The target is the NETI protein from Bacillaceae.

Target sequence: MAKKKSSKRKKQSNPSRSKKQFVLQDGETIDQCLERIAAEGFTPIRRIEKPIFAEQSEDGETKYQPVSRKVIFDAVPVKDEH

Starting nanobody, numbered sequentially along its chain: EVQLVESGGGLVQPGGSLTLSCAASGFTFSITPMAWYRQAPGKKRELVAGVTKLGTTNYMDSVKGRFTISRDNAKNSVYLQMNSLRAEDTAVYYCAALIILFNSFVRKYWGQGTLVTVSS

Co-folded model of the target and the binder:
Amino acid sequence: MAKKKSSKRKKQSNPSRSKKQFVLQDGETIDQCLERIAAEGFTPIRRIEKPIFAEQSEDGETKYQPVSRKVIFDAVPVKDEH
Amino acid sequence: EVQLVESGGGLVQPGGSLTLSCAASGFTFSITPMAWYRQAPGKKRELVAGVTKLGTTNYMDSVKGRFTISRDNAKNSVYLQMNSLRAEDTAVYYCAALIILFNSFVRKYWGQGTLVTVSS
């Protein structure tokens, strides 16, 4: 009885090669981050906010506590059109 | 009506130095991130250095420690000091204004470029 072989792997498609994520840094305002993104030649296309958790160990037990929020910008290179 | 005029390019020997200047007009320079790009023959234009309105800088790895970007808001000018020049630095260098629109998108404006040739 012949087994059906599944050998397919999805190849990563390549518009994402030009994307870069910029993380808002400690002490940086949103406006300062946007300026940094621009000065690196990128333009933001999406803003993402994620909670950050810290691992704590207490009596052999691991716990995760939210400690801050992370702001991430997805950005692409600014195009040469005007 | 954005205008960016580069100057200071020329022929220089390896290990030499050059200072590029860019005079800007037609926009509010003091709040606009500025950058230098370069394009060698047959290659894509690449970012060399950028500077924010408050003077925070970034550089491509191959020029770090050799090139310095600076701005003078009183003169509406941006500069690129290039030291320890190498043959691979040969390119047309372009000044760019990276204008942040109110929706956070960035629009880029170029100058006409100034040629830097590093050759023996």
């Amino acid at each position: 009885m012949a087994k059906k072989k599944s050998s397919k792997r999805k190849k990563q498609s390549n518009p994402s090669r030009s994307k870069k994520q910029f993380v808002l840094q400690d002490g940086e305002t949103i406006d300062q981050c946007l300026e940094r993104i621009a000065a690196e030649g990128f333009t933001p296309i999406r803003r993402i906010e994620k909670p950050i958790f810290a691992e704590q160990s207490e009596d052999g037990e691991t716990k995760y506590q939210p400690v801050s929020r992370k702001v991430i910008f997805d950005a692409v290179p600014v195009k040469d059109e005007h | 009506e954005v205008q960016l005029v580069e100057s200071g390019g020329g022929l220089v020997q390896p290990g030499g130095s050059l200072t590029l200047s860019c005079a800007a007009s037609g926009f509010t320079f003091s709040i606009t991130p500025m950058a230098w790009y370069r394009q060698a023959p047959g290659k894509k234009r690449e970012l060399v250095a950028g500077v924010t309105k408050l003077g925070t800088t970034n550089y491509m790895d191959s020029v770090k420690g050799r090139f310095t970007i600076s701005r003078d808001n009183a003169k509406n000018s941006v500069y690129l000091q290039m030291n320890s020049l190498r043959a691979e630095d040969t390119a047309v260098y372009y000044c760019a204004a990276l204008i942040i629109l109110f929706n956070s998108f960035v629009r880029k404006y170029w100058g006409q470029g100034t040629l830097v040739t590093v050759s023996s």

All structures and outcomes here come from computational prediction, with nothing measured in an experiment.

Problem: In the binder, Leu98 of the CDR3 loop rests against target Ala38, and Tyr109 grazes target His82. What do L98W and Y109H do to the starting design, our reference?

Solution: Predicted binding is much weaker, and the variant cannot be placed reliably on the target, so it offers no new contacts to examine. Tryptophan may be too large for the space beside Ala38, although either substitution could be responsible. The reference changes only when a variant improves on it, so both are dropped.

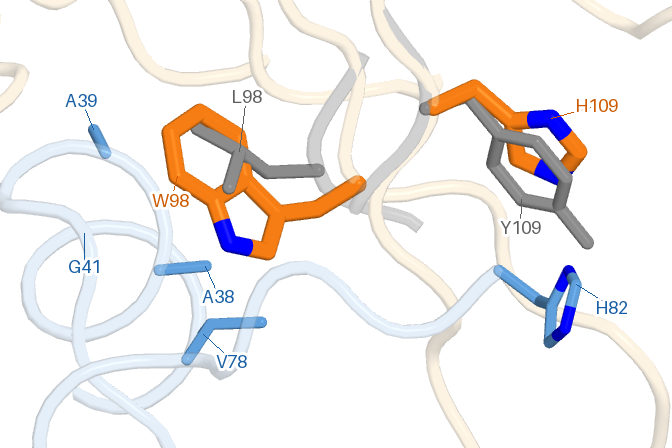
L98W and Y109H are overlaid on the reference pose near target Ala38, Val78 and His82, with old side chains gray, new ones orange and target residues blue. In every panel, a dashed line is a polar contact in that particular model; the discussion ignores those that don't recur across predictions.

Problem: Binder Lys53, in CDR2, forms a salt bridge with target Glu35, one helical turn from the Ala38 that binder Leu98 touches. How do K53Y and L98Y fare?

Solution: This variant is predicted to bind far worse, and no dependable complex emerges. Losing a charge pair and adding a ring at position 98 are both plausible costs.

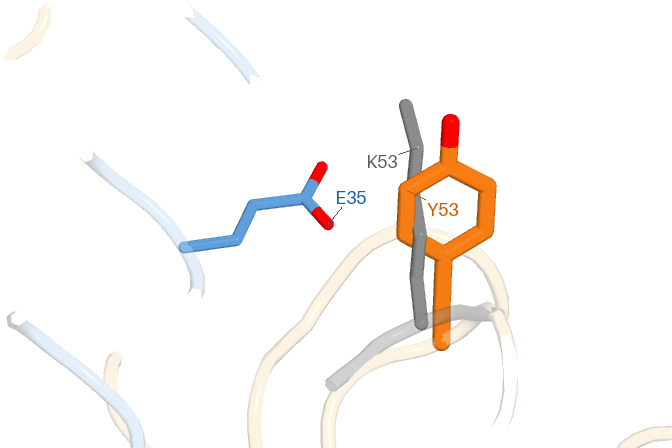
K53Y is overlaid on the reference pose beside target Glu35.

Problem: Binder Val51 skims target Ala39, and Lys53 pairs with target Glu35. In CDR3, Lys108 lies against target Val78, hydrogen-bonds to its backbone and forms a salt bridge with target Asp80. What follows from V51L, K53H and K108W?

Solution: Predicted binding is far weaker, with the binder's position uncertain. Removing two positive charges that face acidic residues is a likely contributor.

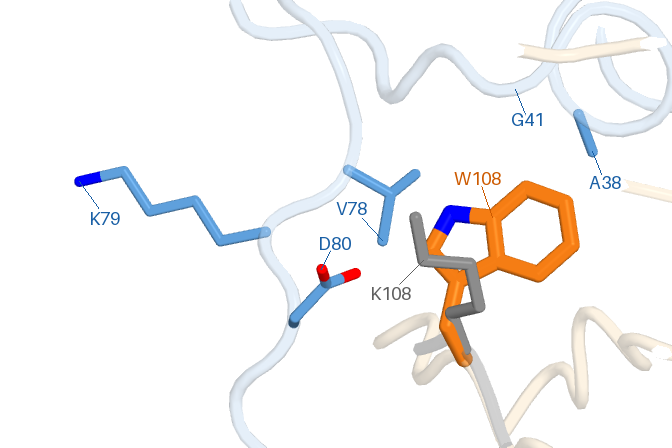
K108W is shown on the reference pose near target Val78, Lys79 and Asp80.

Problem: K53S shortens the binder side chain that pairs with target Glu35. It comes with L101R and R107E in CDR3, where Leu101 has no lasting target contact and Arg107 only brushes target Hi​s82. What is the combined effect?

Solution: The three are predicted to make binding much worse. With no trustworthy structure, and a change of charge at every site, the loss cannot be assigned to any one substitution.

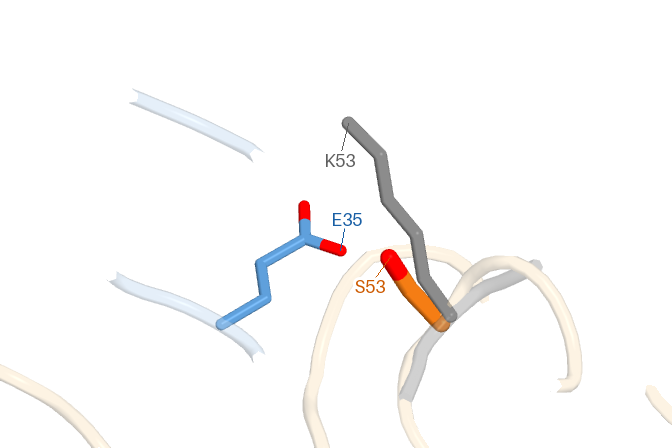
K53S is superimposed on the reference pose next to target Glu35.

Problem: Binder Ile31, in CDR1, makes no consistent contact, while Phe105, in CDR3, lightly touches target Thr43 and Pro44. How does a round of I31T and F105V compare?

Solution: Predicted binding is stronger, and this variant becomes the reference. Thr31 still has no regular partner, and Val105 only grazes Thr43. These contacts do not explain the gain.

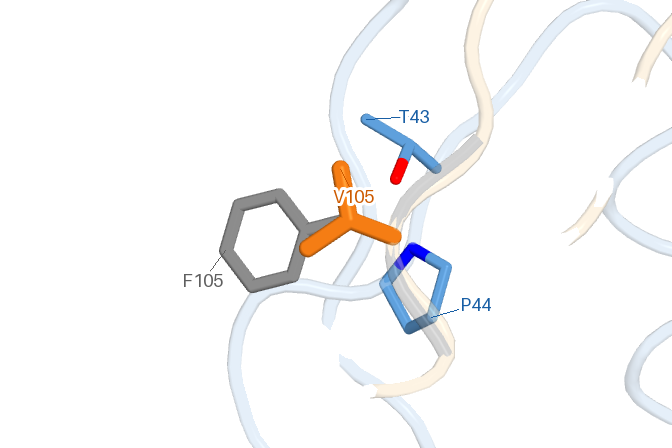
F105V appears beside target Thr43 and Pro44.

Problem: Binder Val106 nestles among target Ala38, Thr43 and Val78, with a backbone hydrogen bond to Thr43. Binder Lys108 touches target Val78 and pairs with Asp80. What happens with V106Y and K108H?

Solution: The design is predicted to bind much worse and settles into no clear orientation. Tyrosine may overfill the valine's site, while the shorter, mostly neutral histidine is unlikely to keep the salt bridge.

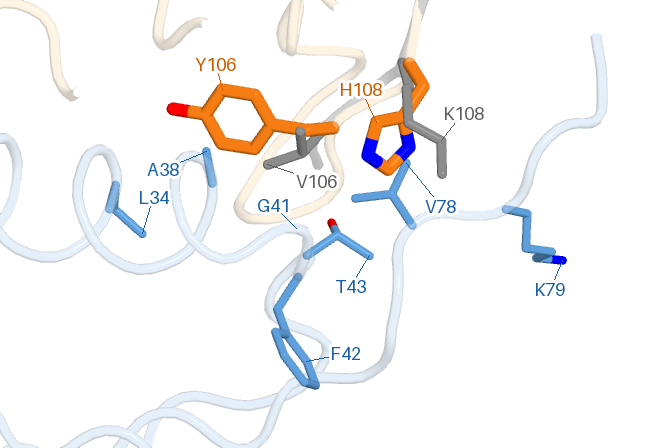
V106Y and K108H are overlaid on the reference pose near target Ala38, Thr43 and Val78.

Problem: Binder Leu98 and Val106 both meet target Ala38, and Val106 also reaches target Thr43 and Val78. How does this patch respond to L98F and V106W?

Solution: Much weaker binding is predicted, and the modelled arrangement is unreliable. Both positions stay hydrophobic, which suggests that size or shape is the difficulty.

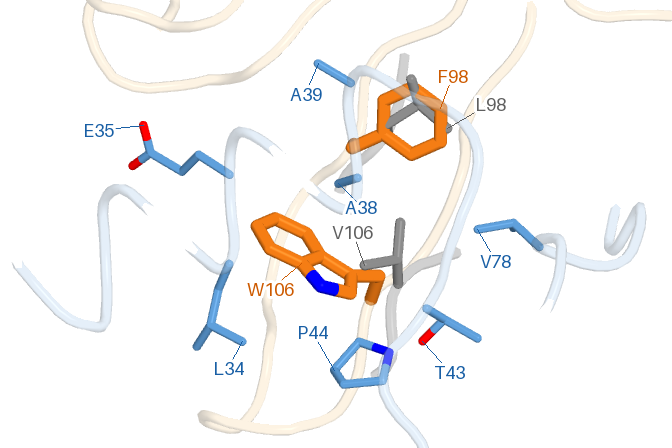
V106W and L98F are shown with target Leu34, Ala38, Thr43 and Val78.

Problem: Binder Pro33, in CDR1, sits against Glu35, Ala38 and Ala39 of the target helix, and binder Lys53 pairs with that same glutamate. What do P33A and K53S bring?

Solution: Predicted binding is far weaker, without a credible docking arrangement. Alanine gives up both the contact surface and the rigidity of proline, which could loosen the fit, but this round does not separate it from K53S.

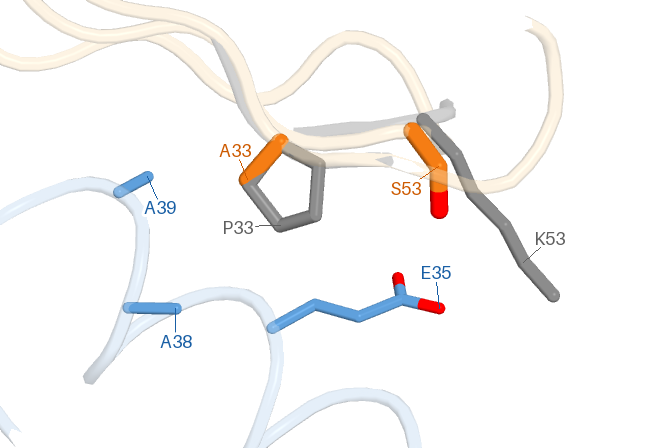
P33A and K53S are placed on the reference pose by target Glu35, Ala38 and Ala39.

Problem: Binder Gly50, in CDR2, just reaches target Ala39, while binder Val106 sits among target Ala38, Thr43 and Val78. Where do G50N and V106L leave the design?

Solution: It is predicted to bind far worse, and its contacts cannot be established. Each substitution adds bulk, so crowding at either site is possible. Leucine also lacks the branching next to the backbone that suits valine to an extended strand.

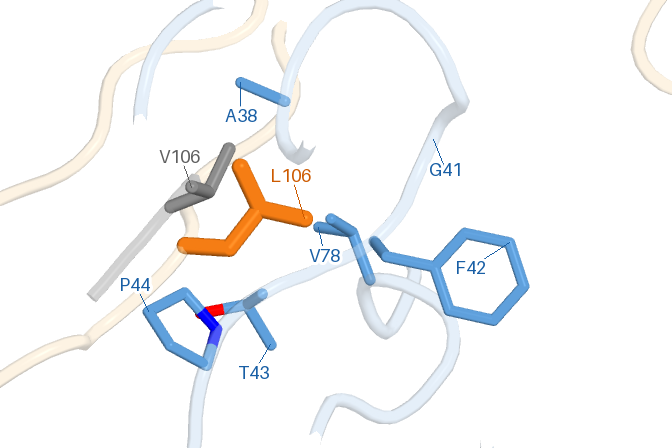
V106L is overlaid on the reference pose among target Ala38, Thr43 and Val78.

Problem: In the binder's CDR2, Thr52 leans on target Glu35, and Asn58 touches target Glu40 while hydrogen-bonding to the backbone of Ala39. What comes of T52Q and N58I?

Solution: Binding is predicted to be much weaker, with no well-defined complex. Isoleucine's side chain cannot make that hydrogen bond, and the longer glutamine may fit poorly against the helix.

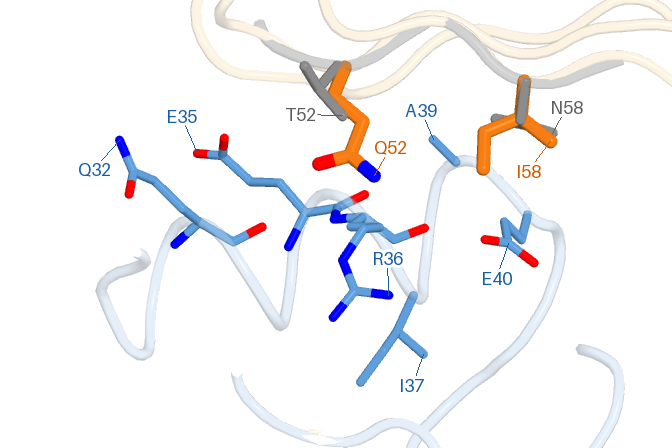
T52Q and N58I are shown on the reference pose with target Glu35, Ala39 and Glu40.

Problem: Binder Leu98 contacts target Ala38, and binder Val105 skims target Thr43. How do the polar replacements L98H and V105S perform?

Solution: This pair is predicted to bind far worse, leaving the interface unresolved. A polar ring is probably a poor partner for the methyl group of Ala38, though the serine may contribute too.

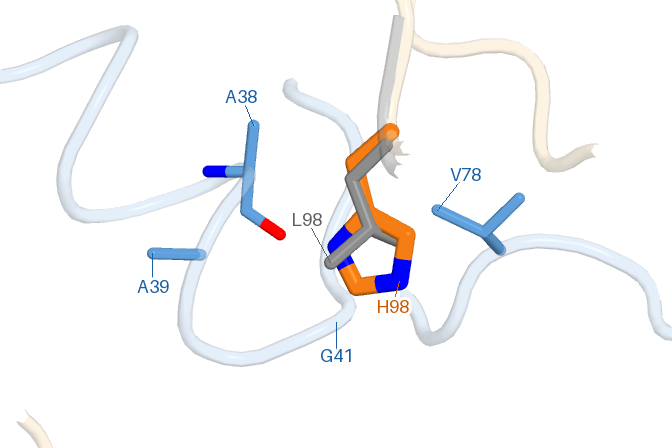
L98H appears with target Ala38, Ala39, Gly41 and Val78.

Problem: Binder Lys53 has its salt bridge to target Glu35, and binder Leu98 its contact with target Ala38. What if K53S is combined with L98M?

Solution: The variant is predicted to bind better, and both substitutions enter the reference. Ser53 hydrogen-bonds to Glu35, including through a backbone bond, and Met98 reaches target Val78 as well as Ala38. Binder Leu54 also gains a contact with target Gln32.

Flexible, unbranched methionine may fit where rings do not. The credit belongs to the pair, but the salt bridge at position 53 is evidently dispensable here, which points to the accompanying substitutions in the earlier K53S losses.

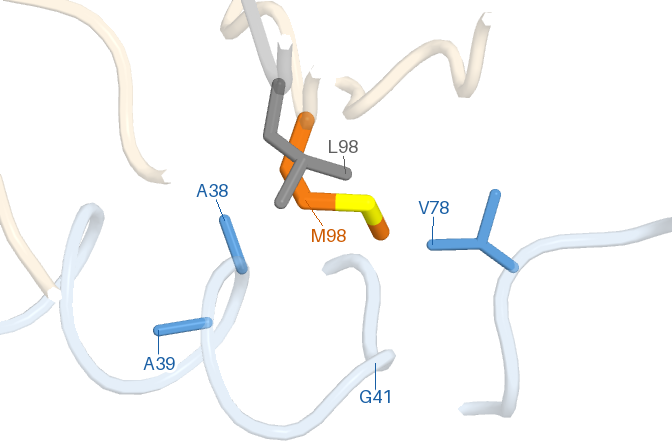
L98M is shown near target Ala38, Ala39, Gly41 and Val78.

Problem: In the binder's CDR3, Met98 spans target Ala38 and Val78, Ile100 covers target Leu34, Glu35 and Ala38, and Lys108 now only lies against target Val78. What is the effect of M98I, I100M and K108Y?

Solution: Predicted binding is much weaker, and no convincing placement is found. Exchanging branched and unbranched side chains may spoil the fit around Ala38, and tyrosine removes a positive charge near target Asp80.

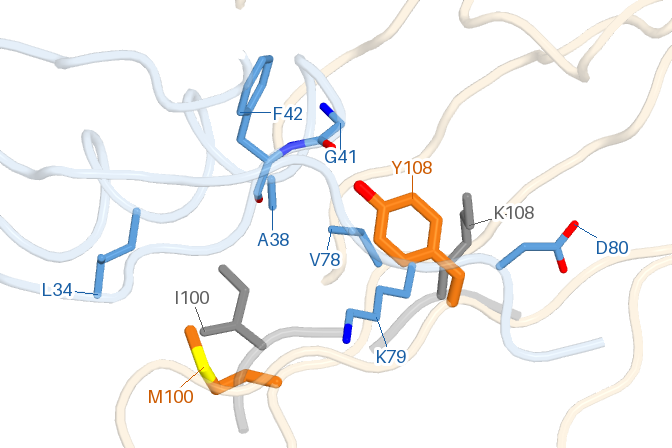
K108Y and I100M are overlaid on the reference pose near target Leu34, Ala38, Val78 and Asp80.

Problem: On the binder, Thr56 has no persistent contact, Val105 brushes target Thr43, and Lys108 rests on target Val78. How does a round of T56V, V105F and K108R turn out?

Solution: Stronger binding is predicted, and all three are carried into the reference. Arg108 keeps the Val78 contact, hydrogen-bonds to that residue's backbone and forms a salt bridge with target Asp80. Binder Trp110 gains a hydrogen bond to Asp80, Phe105 settles against Thr43, and Val56 still lacks a steady partner.

Arginine's broad charged group can serve two acceptors at once, making it a plausible contributor, although it is not tested alone.

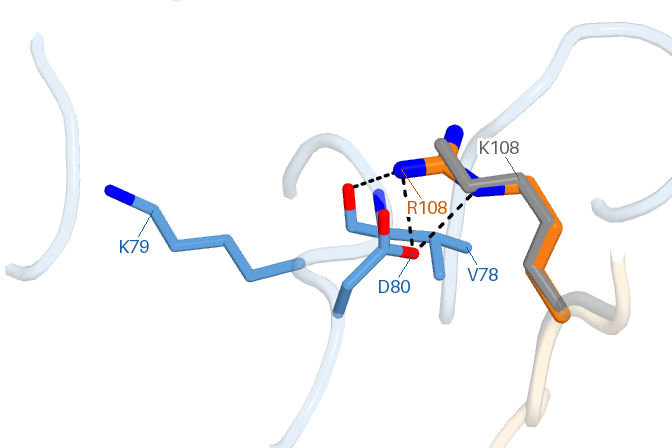
K108R appears alongside target Val78, Lys79 and Asp80.

Problem: Binder Leu54 lies against target Gln32, and binder Phe105 against target Thr43. What do L54I and F105V change?

Solution: Predicted binding is about the same, so the reference stays. Ile54 keeps the Gln32 contact, while Val105 meets Thr43 only lightly. Both positions seem to allow some variety among hydrophobic side chains, unless two opposing effects cancel.

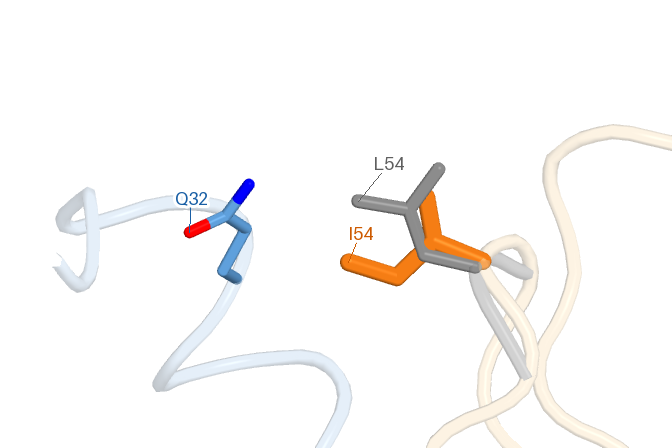
L54I is shown next to target Gln32.

Problem: Binder Asn58 hydrogen-bonds to the backbone of target Ala39 and touches Glu40, while binder Arg107 grazes target Glu81. What results from N58D and R107I?

Solution: The variant is predicted to bind much worse, with no reliable geometry. Aspartate resembles asparagine in shape, but it cannot donate a hydrogen bond and would put a negative charge beside Glu40. Losing the arginine near an acidic stretch of the target may also matter.

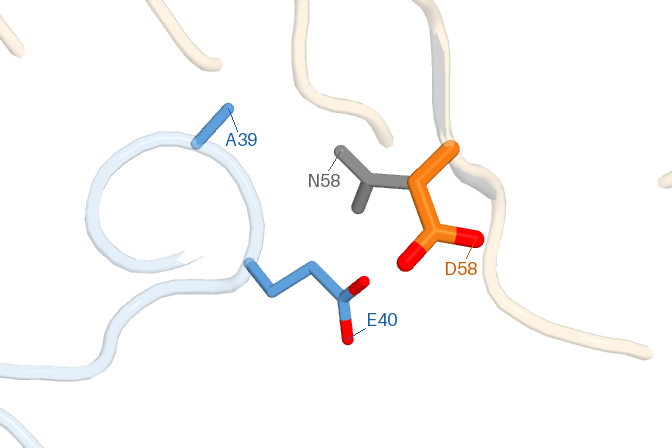
N58D is superimposed on the reference pose by target Ala39 and Glu40.

Problem: N58R replaces that same binder asparagine at target Ala39 and Glu40, and F105T replaces the binder ring resting on target Thr43. How does this combination do?

Solution: Predicted binding is far weaker, and the binding mode is uncertain. Arginine's charge should suit Glu40, but it may be too long to reproduce asparagine's bond to the backbone. An effect of Thr105 cannot be excluded.

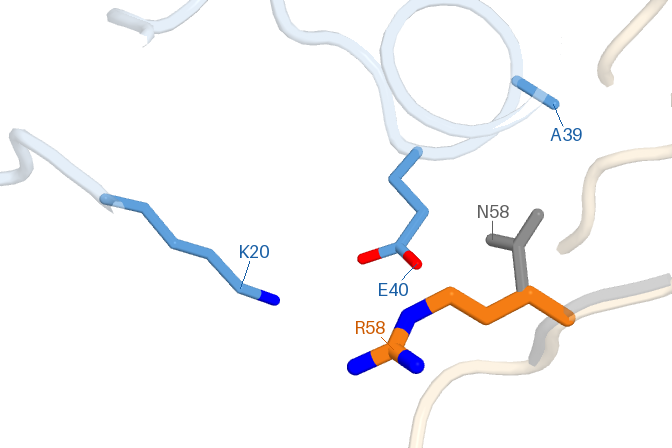
N58R is overlaid on the reference pose near target Lys20, Ala39 and Glu40.

The best design overall comes from round 14 and is predicted to bind far better than the start. It carries I31T, K53S, T56V, L98M and K108R, with position 105 back at its original phenylalanine.

Final sequence: EVQLVESGGGLVQPGGSLTLSCAASGFTFSTTPMAWYRQAPGKKRELVAGVTSLGVTNYMDSVKGRFTISRDNAKNSVYLQMNSLRAEDTAVYYCAAMIILFNSFVRRYWGQGTLVTVSS

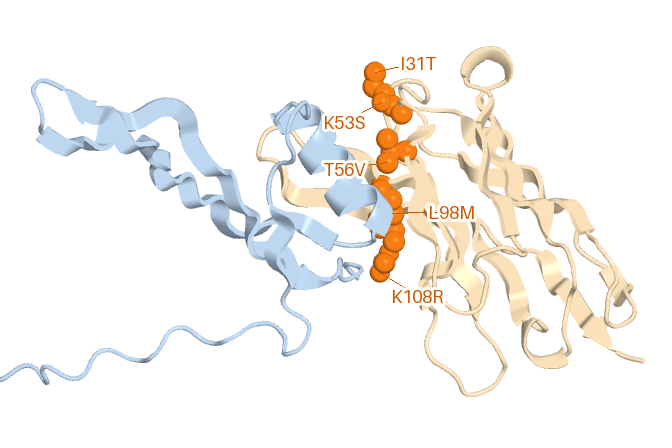
The whole final complex is shown with the target pale blue, the binder pale orange and the side chains that differ from the start as orange spheres.

The predictions favor a close, mostly nonpolar fit around target Ala38, supplied by binder Pro33, Met98, Ile100 and Val106. Position 98 appears to need a non-aromatic hydrophobic side chain, with methionine in the best design. Compact Val106 links this patch to target Thr43 and Val78 and makes a backbone hydrogen bond to Thr43.

Along the target helix, they favor short polar side chains in the binder: Thr52 and Ser53 at target Glu35, and Asn58 at the backbone of target Ala39. At target Val78 and Asp80, they favor a positive hydrogen-bond donor, binder Arg108, supported by framework Trp110. Framework Leu47 adds a contact with target Glu40, and binder positions 54 and 105 accept some hydrophobic variation.

They argue against rings at binder position 98, larger residues at 106, loss of the positive charge at 108, and replacement of Pro33 or Asn58. Each of these cautions is an inference, since every round changes more than one residue.